The target is the Antitoxin SocA-like Panacea domain-containing protein.

Target sequence: MREIADMIIQRANQTDTPVTNLQLQKVMYFLLAFMTNGADGQYKERARRIFEEGNLQAWPYGPVDKATYEKYKKFKDKPIIDENIDVYNIEIDDTLRGWIDELLKINVFNLVRLSHTHDFWKKNEQNIRNGMRPNYSFEDLEGIV

Starting minibinder sequence: SKEEELAMKQKSLKKAQALVAEVKAEGNSPTERDFVQLYKMLANVFKGQVKRLEEEIAAEAAQ

Backbone model:
């Protein structure tokens, strides 16, 4: 999940678009889902590797990767500032840039609301509200609609 | 099979397009516009899959 977080923050920096930790987590989820369902099988293979290296959980405010959340929680509700992103080694094509740009324009709480309609979050809603944080599967990303 | 995958992606495309129409019918607030945009992005993803699969099936049929 670190790779996709770095993509989003790098693109946000390039376009002078502030991103908060909450927004980062939602955009990571939807970007990963678009890559998983993309026409190019290289996106799906890349998305699988990114997912397997992370810990995507269902929280009250929607999907969260634990490691990247903890990395950026120090900013609280303020925009993330990370000067240590490796700007030379993140490969982002026009398709990924377009998805990131559009996702960053969407109100973060509407991203949350939409993530709540997805089967995994919805069927676990009571458990999540009772303090559980169940893990998504990669198959849950393939099934969003 | 590729035909089975195509049928699944066509179903997903139709569902995403129906959700665009449903949200537009509910209203035009900032919330509805955001949901329309998200469902349109998803529909475009599935449309690309459908096109790829159609081209592959046609190419195999020509061999």
């Amino acid at each position: 999940m670190r790779e996709i977080a770095d993509m989003i923050i790098q693109r946000a920096n390039q376009t002078d678009t502030p991103v908060t930790n909450l927004q980062l987590q939602k955009v990571m989820y939807f970007l990963l889902a678009f890559m998983t369902n993309g026409a190019d099988g290289q996106y799906k293979e890349r998305a699988r590797r990114i997912f397997e290296e992370g810990n995507l959980q269902a929280w009250p405010y929607g999907p969260v990767d634990k490691a990247t959340y903890e990395k950026y929680k120090k900013f609280k509700d303020k925009p993330i500032i990370d000067e240590n992103i490796d700007v030379y080694n993140i490969e982002i094509d026009d398709t990924l840039r377009g998805w990131i740009d559009e996702l960053l324009k969407i109100n973060v709480f509407n991203l949350v609301r939409l993530s709540h309609t997805h089967d995994f979050w919805k069927k676990n809603e009571q458990n999540i509200r009772n303090g559980m944080r169940p893990n998504y599967s990669f198959e849950d990303l393939e099934g969003i609609v | 099979s590729k035909e089975e995958e195509l049928a699944m992606k066509q179903k997903s495309l139709k569902k995403a397009q129906a959700l665009v129409a449903e949200v537009k019918a509910e209203g035009n607030s900032p919330t509805e516009r955001d949901f329309v945009q998200l469902y349109k992005m998803l529909a475009n993803v599935f449309k690309g899959q459908v096109k790829r699969l159609e081209e592959e099936i046609a190419a195999e049929a020509a061999q």

All structures and binding effects described here are computed predictions, and none has been measured.

## Mutant 1

On the binder's second helix, Q37 hydrogen-bonds to target E102, and L38 rests against target I106, L111 and L114. What do Q37->H and L38->Y do together?

Prediction: The modelled interface improves, and this mutant becomes the current lead. H37 keeps the hydrogen bond and adds packing against target E102 and I106. Y38 retains target L114 and reaches F30 and F34, while binder K15 loses a hydrogen bond to the target. Aromatic packing may explain the gain, though the pair leaves each mutation's share open.

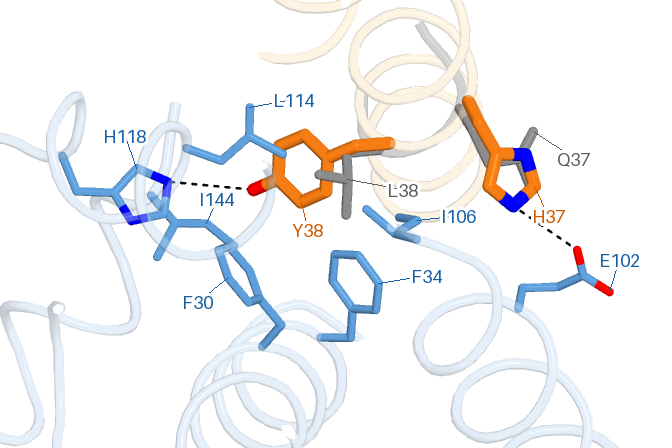
Q37->H and L38->Y, with old side chains in gray, new ones in orange, and target residues including F30, F34, E102 and L114 in blue. In every panel, a dashed line is a polar contact in that particular model; the text counts only contacts that most of the models share.

## Mutant 2

Binder M41 lies against target F34, W99, E102 and L103. How does M41->F fare?

Prediction: It ranks worse, so methionine stays. The ring still meets target F34, W99 and E102 but misses L103, and binder H37 stops packing against E102. A rigid ring is probably too bulky here.

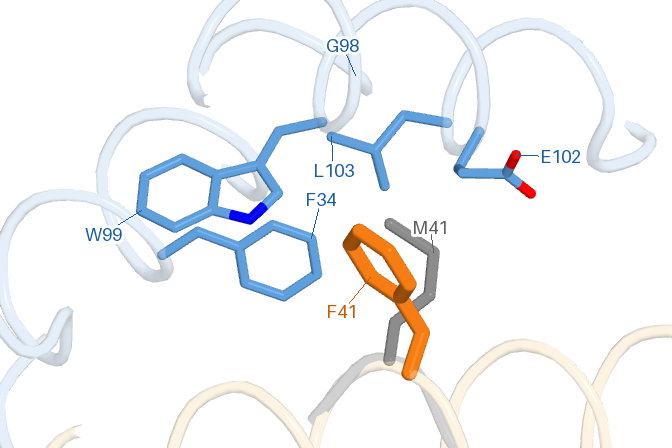
M41->F beside target F34, W99, E102 and L103.

## Mutant 3

Binder Y39 leans on target L114. What if Y39->R accompanies M41->F, which replaces the methionine touching target F34, W99, E102 and L103?

Prediction: Predicted binding is sharply reduced, and neither mutation is kept. R39 only grazes target L114, T117 and V145, and binder V45 loses target F34, despite gains elsewhere. The drop exceeds that for M41->F alone, suggesting an added cost for trading a packed ring for a charge beside a leucine.

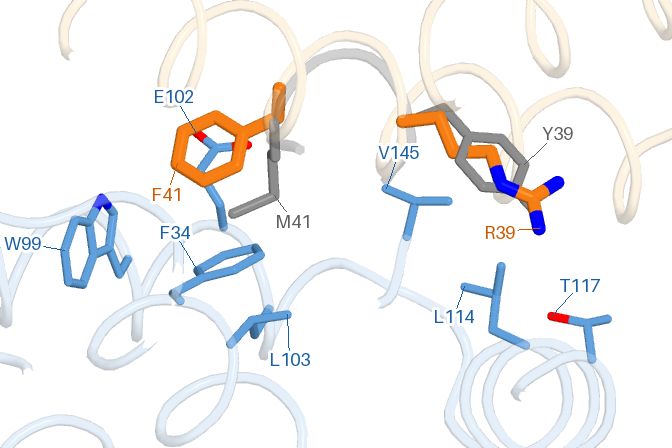
Y39->R and M41->F with target F34, W99, L114, T117 and V145.

## Mutant 4

Binder Y38 contacts target F30, F34 and L114. What follows from Y38->I?

Prediction: The mutation is expected to reduce affinity, and tyrosine remains. Isoleucine touches target I106, L111 and L114, as the original leucine did. Though hydrophobic, it seems too short to reach the two phenylalanines.

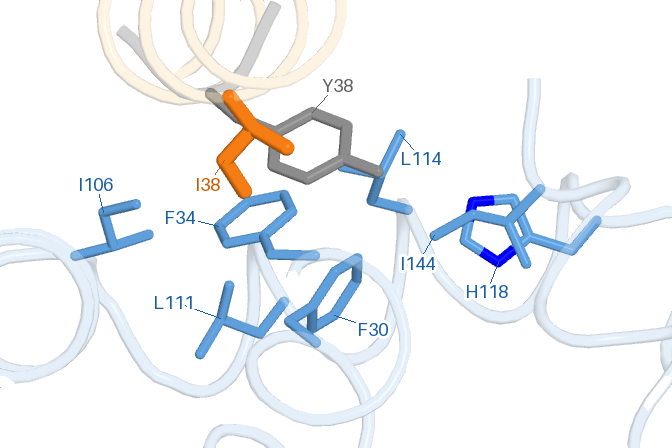
Y38->I among target F30, F34, I106, L111 and L114.

## Mutant 5

Binder V45 sits against target F34, N37 and W99. How does the design respond to V45->S?

Prediction: The modelled interface deteriorates, so valine is retained. Serine keeps only target F34, and binder F46 loses target N37. A small polar group likely covers this largely aromatic surface less well than valine's methyl groups.

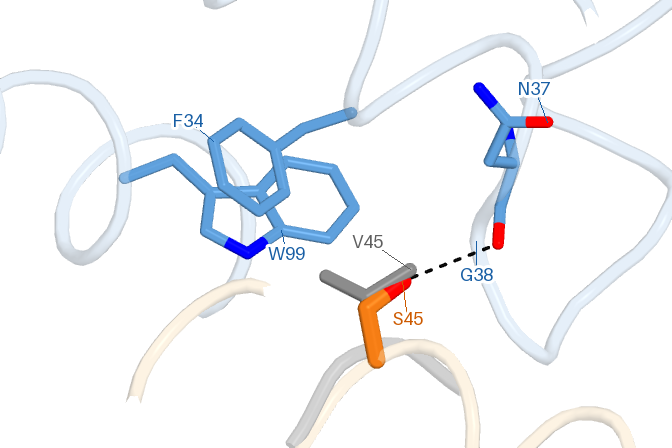
V45->S near target F34, N37 and W99.

## Mutant 6

The current lead still has M41 against target F34, W99, E102 and L103. What does M41->L do?

Prediction: It is predicted to strengthen binding and joins the current lead. Leucine touches just target F34 and E102, so the contacts alone do not explain the gain. Perhaps a shorter, less flexible side chain settles more easily between the helices.

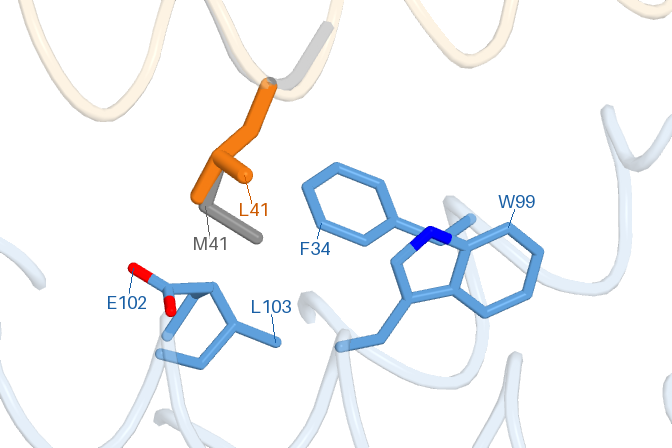
M41->L beside target F34, W99, E102 and L103.

## Mutant 7

Farther along the second helix, binder Q49 touches target N37. What is the effect of Q49->R?

Prediction: The mutation is expected to enhance affinity and is carried forward. Arginine lies along target loop residues G38 and A39 and hydrogen-bonds to the A39 backbone, while binder K9 gains contact with target N37. A long hydrogen-bond donor plausibly suits a loop whose backbone carbonyls are accessible.

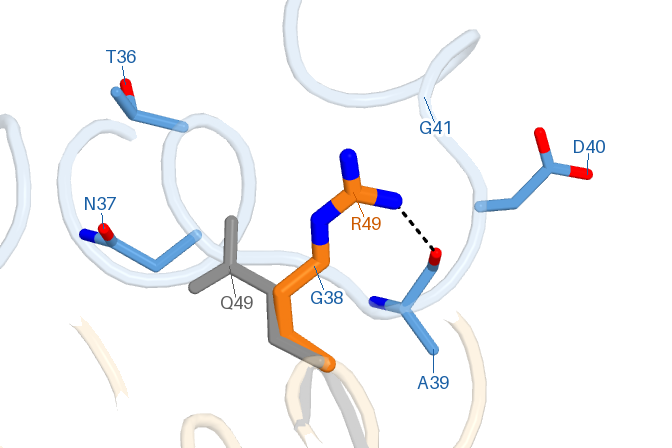
Q49->R with target N37, G38, A39 and D40.

## Mutant 8

Binder Y38 now nestles among target F30, F34, I106 and L114. Where does Y38->P rank?

Prediction: It ranks far worse and is discarded. Proline keeps target I106 and L114 but neither phenylalanine, and K9 and S12 on the binder's first helix lose target G143. Proline lacks a backbone NH, so it may distort the helix as well as removing aromatic packing.

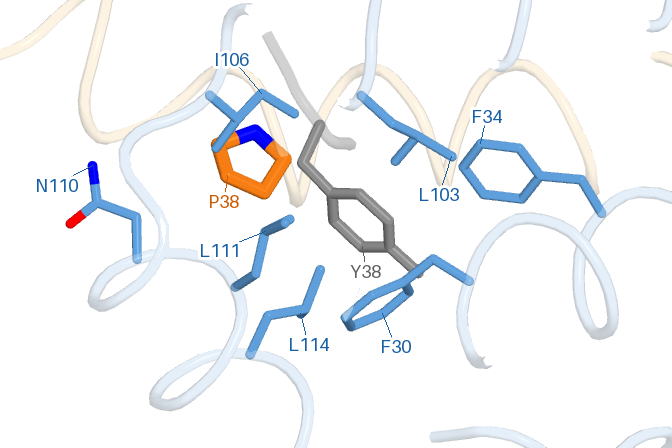
Y38->P among target F30, F34, I106 and L114.

## Mutant 9

Binder V45 meets target F34, N37 and W99, while R49 engages target G38 and A39. What happens with V45->I plus R49->H?

Prediction: The pair is predicted to weaken binding, and the current lead stands. Isoleucine keeps valine's partners. Histidine stays on the loop but hydrogen-bonds to the backbone of target N37 instead of A39, and binder K9, H37 and Y38 lose some packing. Extra bulk at 45, shorter reach at 49, or both could be responsible.

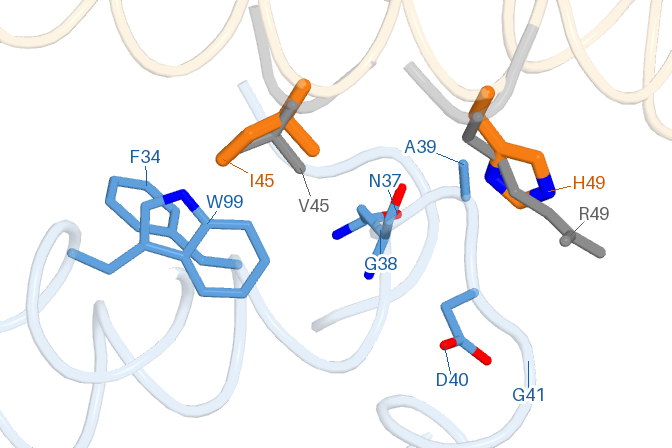
V45->I and R49->H with target F34, N37, G38, A39 and W99.

## Mutant 10

Binder L19 only brushes target V145, and binder T31 rests on target N110. How do L19->M and T31->Y compare with the current lead?

Prediction: Predicted binding is essentially unchanged, and neither is adopted. M19 remains marginal, while Y31 contacts target R113 in place of N110, apparently an even exchange.

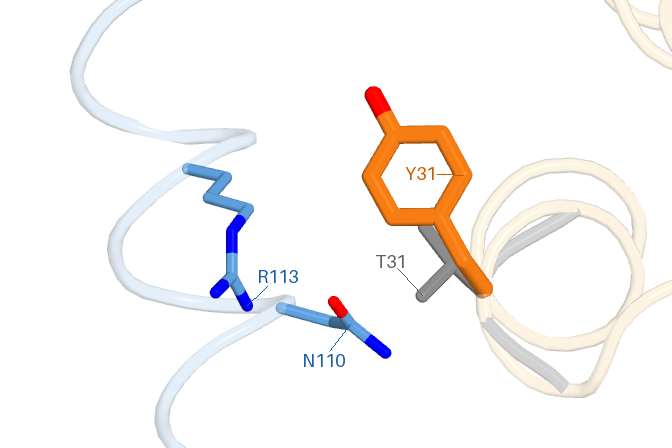
T31->Y near target N110 and R113.

## Mutant 11

Binder R52 touches target A39. What does R52->K bring?

Prediction: The mutant ranks about the same, so arginine stays. Lysine also touches target A39, and its similarly long, positive side chain presumably does the same job.

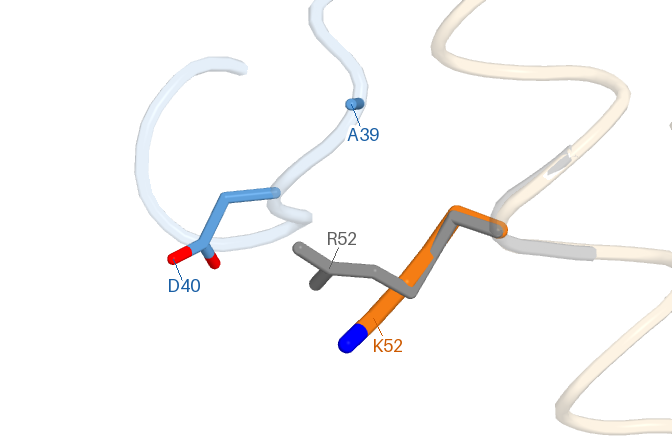
R52->K beside target A39 and D40.

## Mutant 12

Binder H37 hydrogen-bonds to target E102 and lies against E102 and I106. How does H37->N fare?

Prediction: Expected affinity hardly shifts, and histidine is retained. Asparagine makes no consistent target contact, so the histidine's contacts appear dispensable. This points to Y38 as the likelier source of the gain in mutant 1.

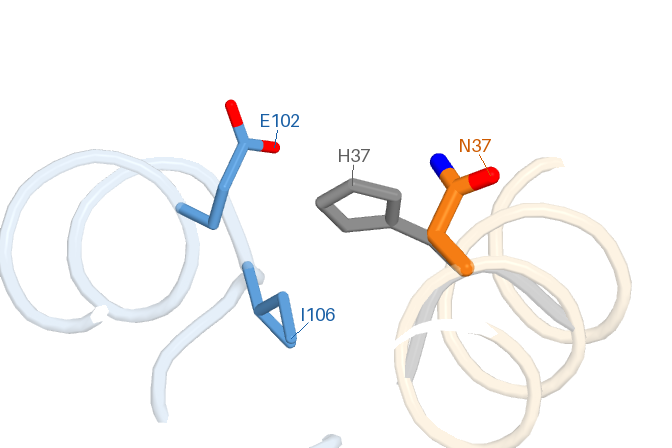
H37->N with target E102 and I106.

## Mutant 13

The ring of binder Y38 spans target F30, F34, I106 and L114. What results from Y38->S?

Prediction: Predicted binding is reduced, and the mutation is dropped. Serine merely skims target I106 and L114. A hydroxyl without the ring seems unable to fill this hydrophobic site.

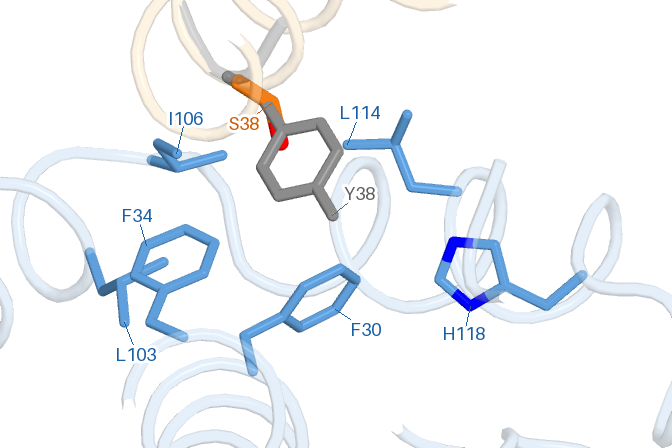
Y38->S among target F30, F34, I106 and L114.

## Mutant 14

Binder R52 has target A39 as its packing partner. What about R52->H?

Prediction: The ranking is about level, leaving the current lead in place. Histidine touches target A39 and D40, while binder K9 loses target N37. As with lysine, the position appears tolerant.

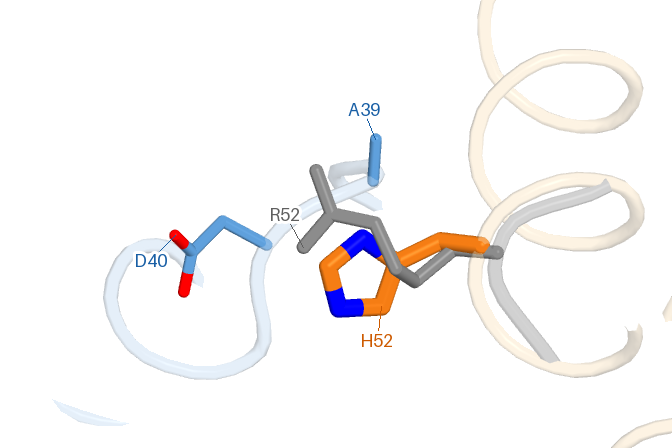
R52->H beside target A39 and D40.

## Mutant 15

Binder D34 contacts target I106 and N110, with hydrogen bonds to N110 and the N107 backbone. What does D34->Y do?

Prediction: Modelled binding holds roughly steady, and aspartate stays. Tyrosine gives up the hydrogen bonds but lies across target I106, N107 and N110, so its broad surface may compensate.

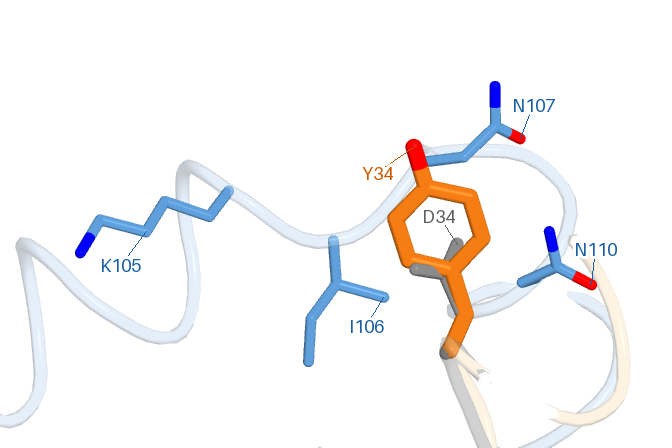
D34->Y near target I106, N107 and N110.

## Mutant 16

Binder G48 has only glancing contact with target A39. How does G48->F rank?

Prediction: It ranks alongside the current lead and is not taken up. Even phenylalanine scarcely reaches target A39, suggesting that this position lies outside the main contact surface.

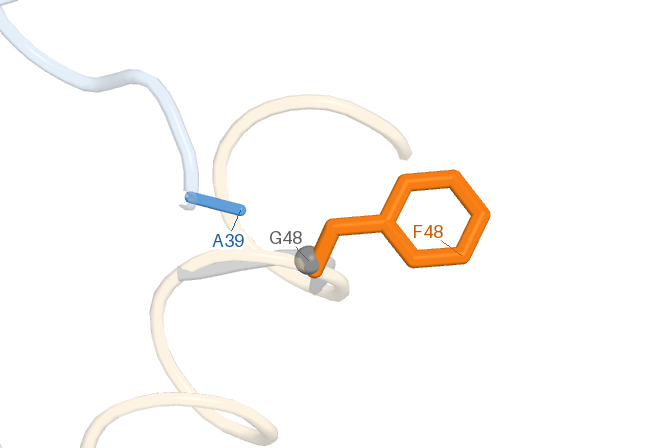
G48->F near target A39.

## Mutant 17

Binder P30 hardly meets target N110, while binder L41 sits against target F34 and E102. What comes of P30->L with L41->N?

Prediction: Predicted binding is about the same, and neither is kept. N41 retains leucine's partners, the L30 backbone hydrogen-bonds to target N110, and binder H37 gains a bond to the target E102 backbone. Asparagine may fit because it is close to leucine in size, or the two mutations may offset each other.

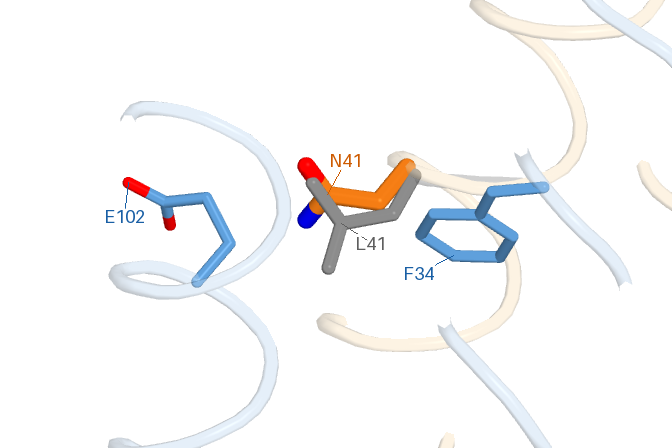
L41->N beside target F34 and E102.

## Mutant 18

Binder A16 grazes target V145, and binder F46 lies against target N37, G143 and V145. What do A16->L and F46->L do together?

Prediction: The modelled interface deteriorates, so both are set aside. L16 now rests on target V145, but L46 keeps only target N37, and binder K9 and S12 lose target G143. Losing the ring is a plausible cause, although neither mutation is tested alone.

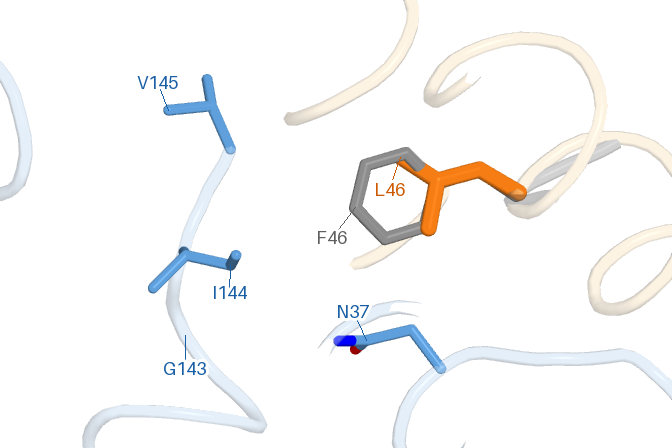
F46->L with target N37, G143, I144 and V145.

## The final design

The best design overall is mutant 7, carrying Q37->H, L38->Y, M41->L and Q49->R. It ranks far better than the start, and its interface is predicted with confidence.

Final sequence: SKEEELAMKQKSLKKAQALVAEVKAEGNSPTERDFVHYYKLLANVFKGRVKRLEEEIAAEAAQ

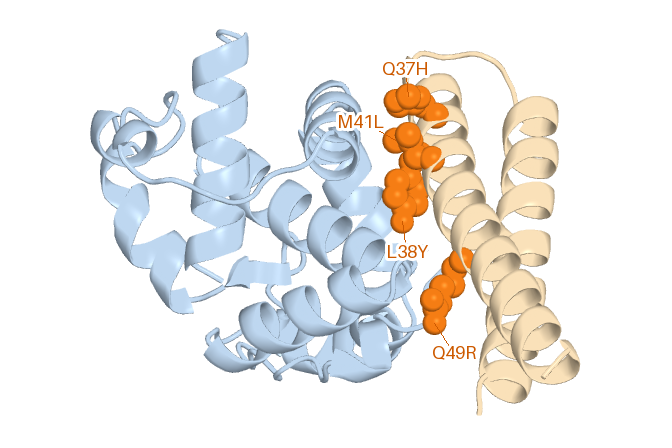
The final complex, with the target in pale blue, the binder in pale orange and side chains that differ from the start as orange spheres.

## What this target wants

The predictions favor a binder whose second helix presents a hydrophobic face to the target's helices. At binder position 38 they prefer tyrosine, which reaches target F30 and F34, over isoleucine, serine and especially proline. Position 41 does well with compact leucine, and position 45 with nonpolar valine against target F34 and W99. At 49, arginine is favored, probably for its reach to the target A39 backbone.

Paired mutations suggest, less firmly, keeping binder Y39 against target L114 and binder F46 against the target's C-terminal residues. Binder positions 19, 31, 34, 37, 48 and 52 tolerate the replacements tried, without predicted gain. On the central face, the predictions argue against losing the ring at 38, a bulky ring at 41, serine at 45 and probably arginine at 39.